Substitutions in a minibinder against a putative ATPase from Bacteroidota

The surface this binder covers is made of helices and neighboring loops, where charged and polar side chains mingle with a few aromatic rings. It belongs to a putative ATPase from Bacteroidota, whose sequence here may represent a single domain. All structures and outcomes below are computed predictions, untested by experiment.

Target sequence: MQCHNFYVLTGGPGVGKTSLINELQRRSYPVVPEIARELIKEQEQAGGLALPWKDRESYKELMFERSLNSFKQAAKHFSGKQAVFFDRGFIDSLAYAHLIQSTQTDHLEEAAQRFRYHPSVFILPPWPEIYTQDQERKQNWEEVVATHQQMVETYEQAGYQLIEVPRIAVSERADFILKQVCNGQAKR

Starting binder, 67 residues: MSDEEIIKELKEKFPEYAELIEKLREKFLKKNGGKASVRAFFTYLLAFVDDLFPESVLEYLREILRQ

Predicted starting complex, target first:
């Protein structure tokens, strides 16, 4: 299933992704929300075990299934050719599986080949200025960089090309993204 | 609850699908070197063969993943 009008925006925490998603939505583009925050709330309220600090393998499976189901529902709902922006993709869940060194990833990798977003994925880089002021922030920075590198590697191994979004004002970030989207759709 | 107990309950709740579930599980385990959690198996079913099951079965699988 190839949904080449589905554009993923990904990146670590604190990269300005929420503001950028809101700006694209303000410009009348459909947005499919991320699932991790809602999933975590549901698990905590229900006393579930599928959480990163309880059972990482169970969390990995639930997160991937919810994210892939979100893709499938979007494919049924958005039958046009208008760009649809995803606030993270199910490949982010595969990146998590790689970060925790799970040995049960073959079914996730098979799904990643079967169900395809647009070949270009937008990634928002971390901001070094936030993380370089003290020792605790330097250690957090190393973790953020490692997470970013794993996300890049996982998306590339799944056959996507990542496009880094510049560290500029949110309106200009949206202009950059939409220019790439229009150029890609103009290539016929 | 063990993975085998989960599979047993699934087959008891949906006996008309018990043979299909077992055949799919055998194929999945063979492909994954004889080792895989029931949660990985349910993710596989929901990803690739969701059209072989009624929504009642699919929702039961999702409920287990939420536990």
């Amino acid at each position: 299933m190839q949904c080449h009008n589905f554009y993923v925006l990904t990146g670590g925490p604190g990269v300005g992704k929420t503001s950028l998603i809101n700006e694209l939505q303000r410009r009348s583009y459909p947005v499919v929300p991320e699932i991790a925050r809602e999933l975590i709330k549901e698990q905590e309220q229900a006393g579930g075990l599928a959480l990163p600090w309880k059972d990482r393998e169970s969390y990995k499976e639930l997160m991937f299934e919810r994210s892939l189901n979100s893709f499938k529902q979007a494919a049924k709902h958005f039958s046009g050719k208008q760009a649809v922006f995803f606030d993270r993709g199910f490949i982010d869940s595969l990146a998590y599986a790689h970060l925790i060194q799970s040995t049960q990833t073959d079914h996730l990798e098979e799904a990643a080949q079967r169900f395809r977003y647009h070949p270009s994925v937008f990634i928002l880089p971390p901001w070094p200025e936030i993380y370089t002021q003290d020792q605790e922030r330097k250690q957090n920075w190393e973790e953020v960089v490692a997470t970013h590198q794993q996300m890049v590697e996982t998306y590339e191994q799944a056959g996507y090309q990542l496009i880094e979004v510049p560290r500029i004002a949110v309106s200009e970030r949206a202009d950059f993204i939409l220019k790439q989207v229009c150029n890609g759709q103009a290539k016929r | 609850m063990s993975d085998e107990e989960i599979i047993k309950e699934l087959k008891e709740k949906f006996p008309e699908y018990a043979e299909l579930i077992e055949k799919l599980r055998e194929k999945f385990l063979k492909k994954n070197g004889g080792k895989a959690s029931v949660r990985a198996f349910f993710t596989y079913l929901l990803a690739f063969v969701d059209d072989l099951f009624p929504e009642s079965v699919l929702e039961y699988l999702r409920e287990i993943l939420r536990q």

The binder's third helix supplies most of the starting contacts, with the second and fourth helices and a loop providing the rest. Each trial is built on the best design so far and compared with it.

Assume p.Lys30Glu is introduced. Is binding to the target predicted to drop? Yes, it is. Neither lysine nor glutamate makes a lasting target contact from this spot in the binder's second helix, so the contacts do not explain the loss. Lys30 stays.

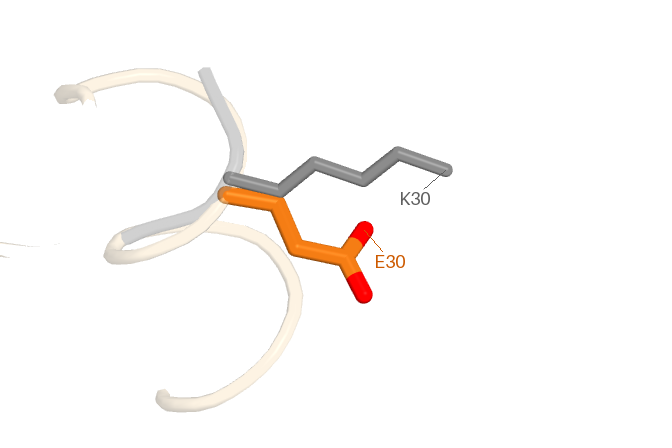
Close-up of p.Lys30Glu, with the old side chain gray and the new one orange; target residues, blue in these close-ups, are too distant to appear here. Throughout, dashed lines are the polar contacts of just the one model drawn; some don't hold up in repeat predictions, and the text doesn't count them.

True or false: p.Ser2Thr/p.Arg39Lys would boost the binder's predicted affinity. True, it goes up. Binder position 2, in a loop, has no stable target contact before or after. In the third helix, Lys39 hydrogen-bonds to target Ser58 and rests against Ser58 and Glu61, just as arginine does. A positive charge plausibly suits the nearby glutamate, but unchanged contacts cannot explain the gain or assign it to either substitution. Both are carried forward.

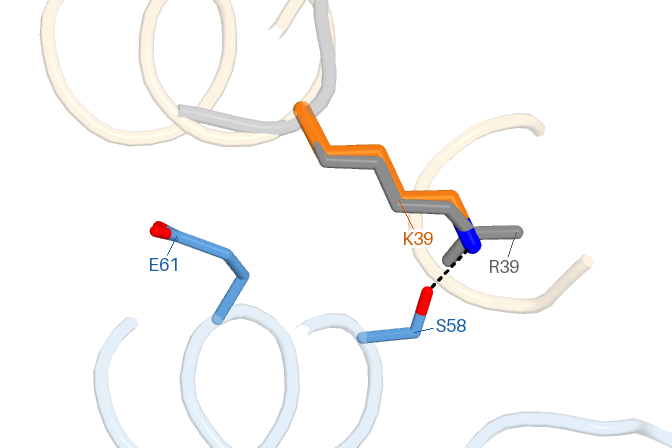
The p.Arg39Lys substitution with target Ser58 and Glu61.

Does p.Lys39Glu/p.Tyr44His improve modelled complementarity with the target? No, predicted binding worsens greatly, and no reliable bound arrangement emerges. Beforehand, the binder's Lys39 meets target Ser58 and Glu61, and Tyr44, also in the third helix, leans on target His107. A negative charge beside Glu61 could be repelled, though the smaller ring at 44 may matter too. The pair is dropped.

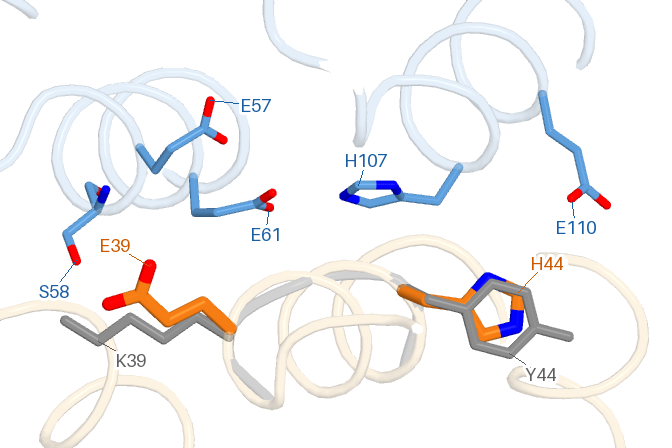
The p.Lys39Glu/p.Tyr44His variant on the earlier design's pose, with target Glu57, Ser58, Glu61, His107 and Glu110.

How is the p.Lys39Ile/p.Tyr44Phe variant expected to bind compared with the best design so far? Far more weakly, with its placement uncertain. Isoleucine cannot supply the binder lysine's hydrogen bond to target Ser58, while phenylalanine keeps a ring for target His107 but lacks tyrosine's hydroxyl. Either loss could matter, and neither substitution is kept.

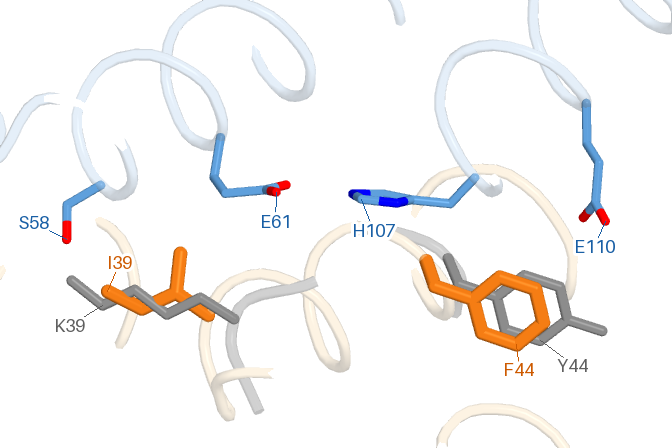
The p.Lys39Ile/p.Tyr44Phe substitutions with target Ser58, Glu61, His107 and Glu110.

Is the p.Thr43Ser variant predicted to hold onto the target as well as before? No, it holds on less well. In the binder's third helix, Thr43 hydrogen-bonds to target Glu61 and sits against His107. Serine keeps the bond but touches target Phe64 instead, as binder Ala47 now does too. Binder Phe28 and Ala40 also lose contact with His107, suggesting that threonine's methyl group helps seat the binder around that ring. Thr43 stays.

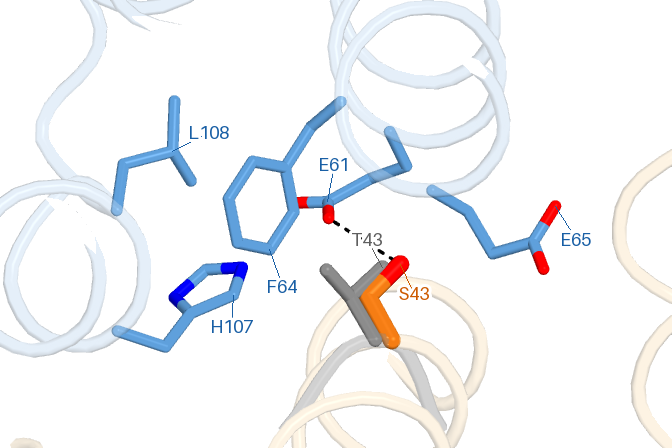
The p.Thr43Ser substitution among target Glu61, Phe64, Glu65, His107 and Leu108.

Does the p.Arg62Trp/p.Gln67His variant retain less predicted affinity than the best design so far? Yes, far less, and its position on the target is unresolved. Arg62, in the binder's fourth helix, forms a salt bridge with target Glu65 that neutral tryptophan cannot make. The terminal Gln67 only grazes target Leu49 and Ala50. The bridge seems the likelier cause, although this pair cannot establish that. Both are discarded.

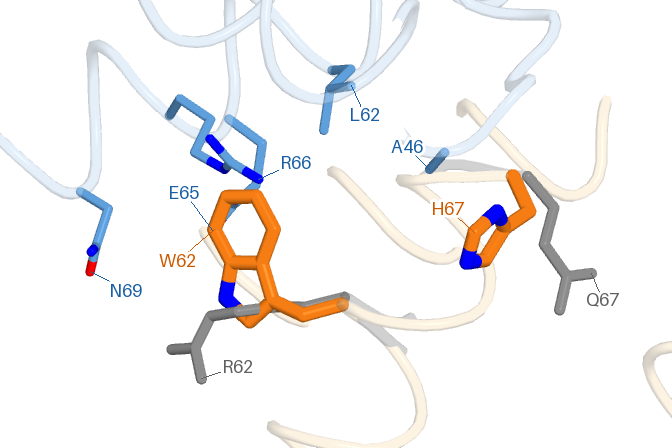
The p.Arg62Trp/p.Gln67His variant on the earlier design's pose, with target Ala46, Leu62, Glu65, Arg66 and Asn69.

Suppose p.Gln67Phe is introduced. Is binding predicted to drop? Yes, it falls. The binder's terminal glutamine brushes target Leu49 and Ala50, whereas phenylalanine finds no regular partner. An exposed hydrophobic ring may be unhelpful, but such faint contacts explain little. Gln67 remains.

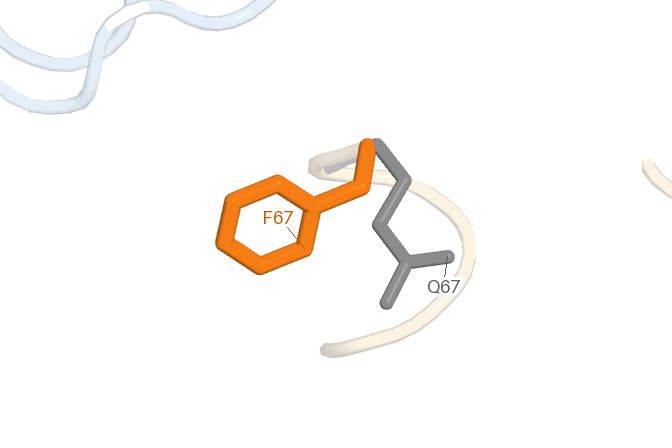
The p.Gln67Phe substitution, with no target residue near enough to draw.

True or false: p.Phe28Glu/p.Leu46Met would raise predicted affinity. False; it falls sharply, and the complex cannot be modelled with confidence. The binder's Phe28, in the second helix, lies against target His107. Its Leu46, in the third, lies against target Glu65 and hydrogen-bonds through its backbone to Lys72. Exchanging a ring for a charge may spoil the packing, as might the more flexible methionine. Neither is adopted.

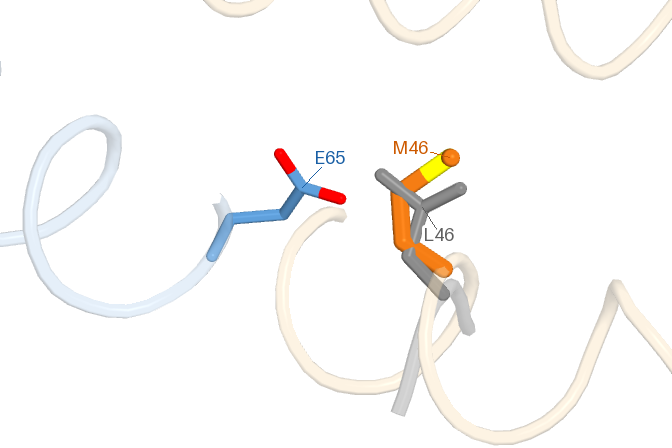
The p.Leu46Met substitution on the earlier design's pose, with target Glu65.

Does p.Lys39Thr/p.Leu46Phe improve the modelled fit to the target? No, predicted binding is much worse, with no dependable placement. At binder position 39, threonine is uncharged and may be too short to reach target Ser58. At 46, phenylalanine may crowd target Glu65 where leucine fits. Their effects cannot be separated, and both are set aside.

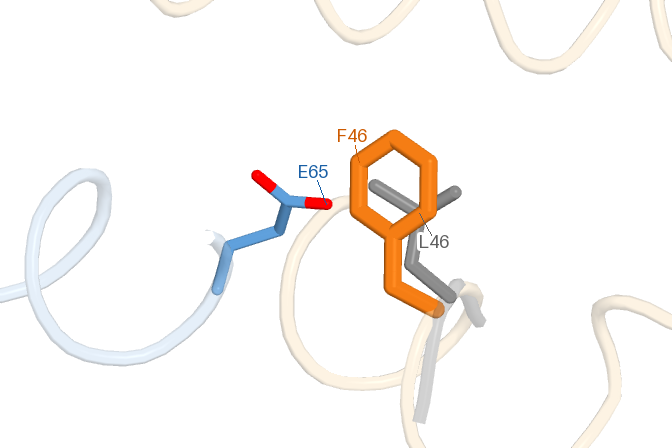
The p.Leu46Phe substitution beside target Glu65.

How does the p.Ala40Asp/p.Arg62Leu variant compare with the best design so far in predicted binding? It binds far more weakly, and how it would sit is unclear. Ala40, in the binder's third helix, nestles against target His107, and aspartate would bring a negative charge near target Glu61. Leucine at 62 also removes the salt bridge to target Glu65. Either could be responsible, and the pair is dropped.

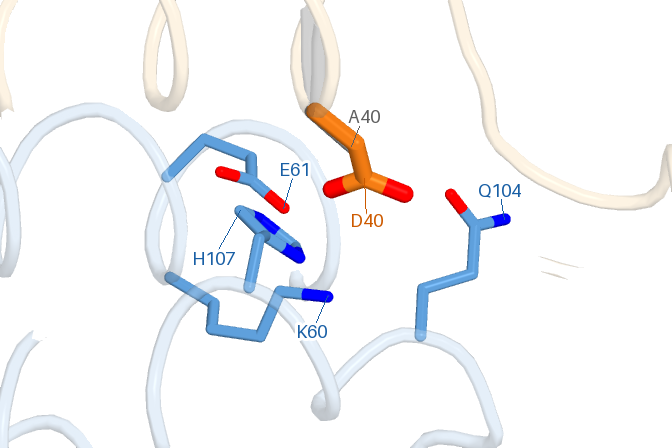
The p.Ala40Asp substitution on the earlier design's pose, with target Lys60, Glu61, Gln104 and His107.

Is the p.Lys31Arg/p.Asn32Met variant expected to hold on as well as before? No, far less well, and its binding position is in doubt. In the binder's second helix, Lys31 forms a salt bridge with target Glu110, while Asn32 skims target Asp106 and His107. Arginine preserves the charge, so these contacts offer no clear explanation. Neither substitution is kept.

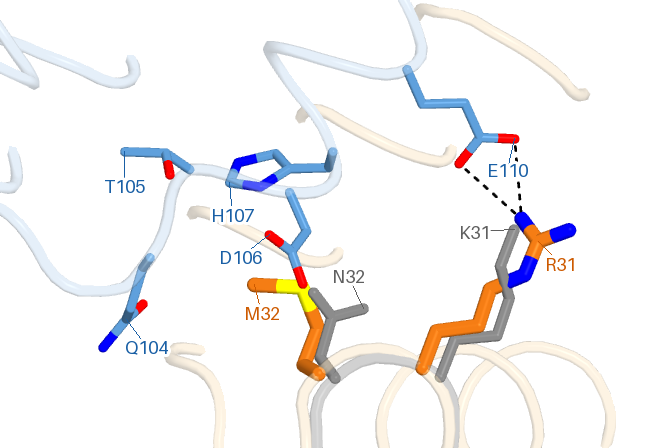
The p.Lys31Arg/p.Asn32Met substitutions with target Gln104, Thr105, Asp106, His107 and Glu110.

Does the p.Leu46Gly/p.Arg62Phe variant retain less predicted affinity than the best design so far? Yes, much less, with no trustworthy model of the complex. Both original binder residues engage target Glu65, one by packing and one by charge. These replacements remove both kinds of side-chain contact, and glycine may also loosen the helix. Both are discarded.

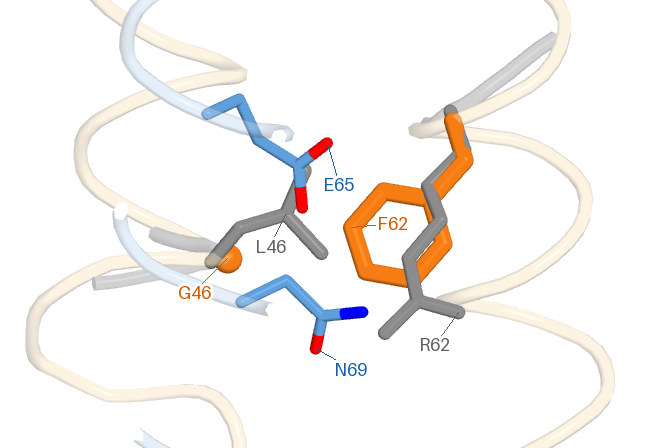
The p.Leu46Gly/p.Arg62Phe variant on the earlier design's pose, with target Glu65 and Asn69.

Assume p.Arg62Leu is introduced alone. Is binding predicted to drop? Yes, steeply, and the binder has no reliable placement. Leucine cannot replace the arginine's salt bridge to target Glu65, and losing that bridge would account for every variant tried at binder position 62. This substitution suffices for a large loss, so its earlier pairing says little about Asp40. Arg62 stays.

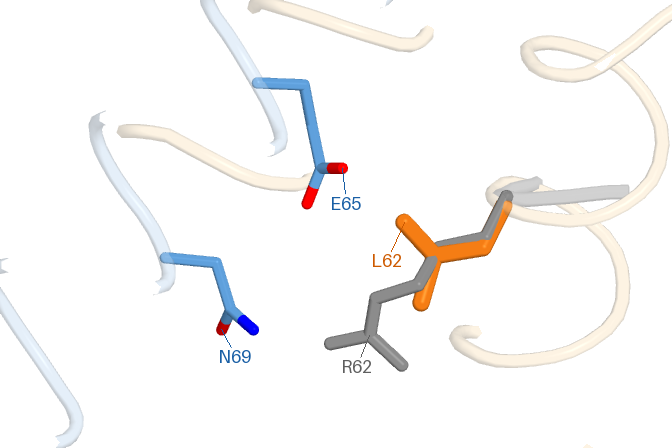
The p.Arg62Leu substitution on the earlier design's pose, with target Glu65 and Asn69.

True or false: p.Lys31Gly/p.Leu65Lys would boost predicted affinity. False; it drops greatly, leaving the bound arrangement uncertain. Glycine removes the binder's salt bridge to target Glu110. Leu65, in the binder's fourth helix, rests on target Glu65; lysine could in principle pair with that acid but would change the packing. Neither can be singled out, and neither is kept.

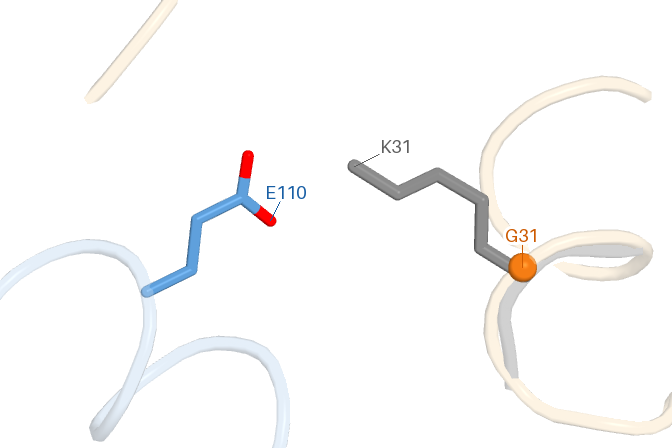
The p.Lys31Gly substitution on the earlier design's pose, with target Glu110.

Does p.Thr43Val improve modelled complementarity at the interface? Yes, predicted binding improves greatly. The binder gives up threonine's hydrogen bond to target Glu61, and the similarly shaped valine fits against target Glu61, Glu65 and His107. Serine keeps that bond yet fares worse, so nonpolar packing seems to count for more here than a hydroxyl. Even glutamates offer carbon atoms to pack against. Val43 is carried forward.

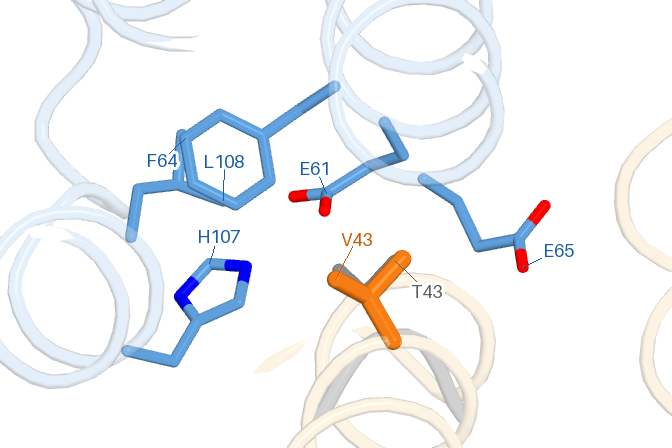
The p.Thr43Val substitution among target Glu61, Phe64, Glu65, His107 and Leu108.

How is the p.Ala40Ser/p.Leu52Gln variant predicted to bind compared with the best design so far? More tightly. Binder Ser40 keeps alanine's contact with target His107 and adds hydrogen bonds to Glu61 and Gln104, while binder Phe48 picks up contact with target Phe115. Position 52, also in the third helix, has no persistent target contact either way. The new bonds are a plausible cause, though serine is not tested alone. Both substitutions are carried forward.

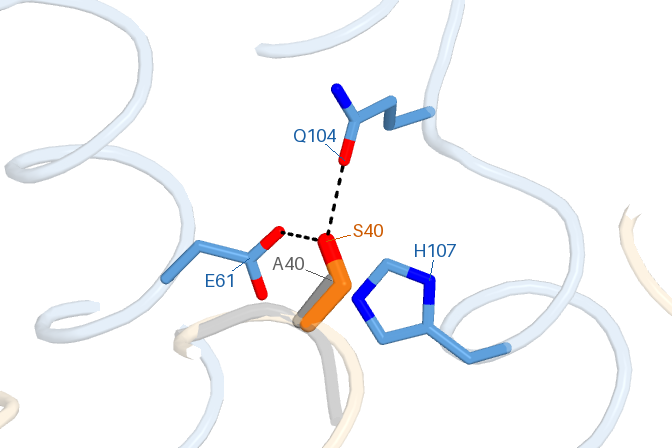
The p.Ala40Ser substitution with target Glu61, Gln104 and His107.

Is the p.Val43Phe/p.Arg66Glu variant predicted to hold on as well as before? No, far less well, with no convincing placement. Phenylalanine may overfill the space that binder Val43 occupies against target Glu61 and His107. The binder's Arg66, in the fourth helix, makes a backbone hydrogen bond to target Gln43 and lies near the target's own Arg66. Glutamate might ease that repulsion, but any benefit is hidden in this pair, which is dropped.

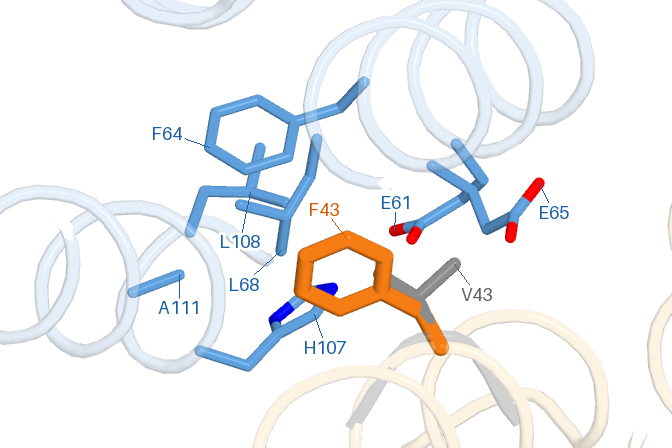
The p.Val43Phe substitution with target Glu61, Phe64, Glu65, Leu68, His107, Leu108 and Ala111.

Does the p.Lys35Tyr/p.Ser40Thr variant retain less predicted affinity than the best design so far? Yes, it retains less. Binder loop position 35 has no regular target contact with either residue. Thr40 keeps serine's contacts and also presses on target Gln104, and binder Val43 gains contact with target Phe64. However, binder Phe28 leaves target His107, and binder Ser37 loses a hydrogen bond to Gln104. The extra methyl may nudge the interface, though Tyr35 cannot be excluded. Neither is kept.

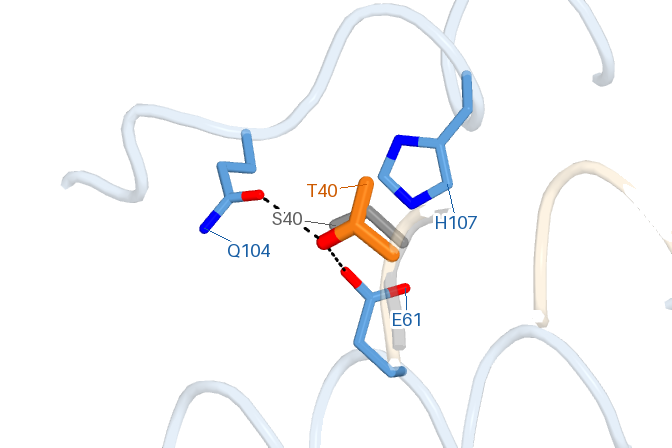
The p.Ser40Thr substitution with target Glu61, Gln104 and His107.

The best design overall carries p.Ser2Thr/p.Arg39Lys/p.Ala40Ser/p.Thr43Val/p.Leu52Gln. It is predicted to bind far better than the starting design, with a confidently modelled interface.

Final sequence: MTDEEIIKELKEKFPEYAELIEKLREKFLKKNGGKASVKSFFVYLLAFVDDQFPESVLEYLREILRQ

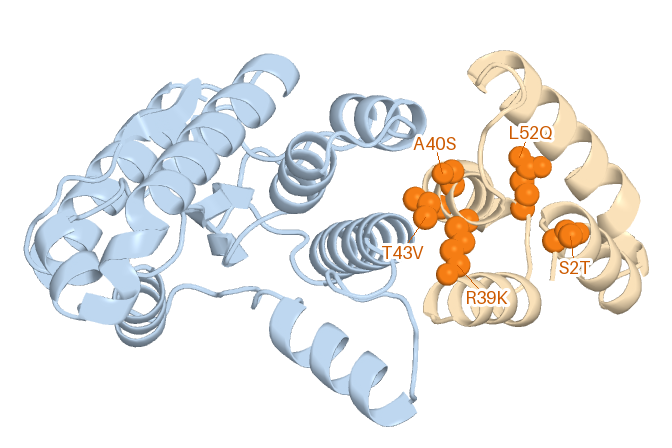
The whole final complex, with the target pale blue, the binder pale orange and side chains that differ from the start as orange spheres.

The predictions favor a binder that packs closely around target His107 and Glu61 and meets the flanking glutamates with positive charges. The clearest preferences are valine at binder position 43, a compact, branched, nonpolar side chain, and arginine at 62, paired with target Glu65. Evidence from paired substitutions also favors a small hydrogen-bonding serine at 40, lysine at 39 beside target Ser58 and Glu61, lysine at 31 opposite target Glu110, phenylalanine at 28 against His107, and leucines at 46 and 65 against Glu65.

Other modelled contacts persist without being tested: binder Ser37 bonds to target Gln104, Asp50 and the backbone of Ala47 engage target Lys72, and Phe48 rests against target Glu110, Ala111, Arg114 and Phe115. The predictions argue against hydrophobic replacements for Arg62, shrinking position 43 to serine, glutamate at 30 and phenylalanine at 67. More tentatively, they disfavor removing the positive charge at 39 or adding bulk at 40 and 43.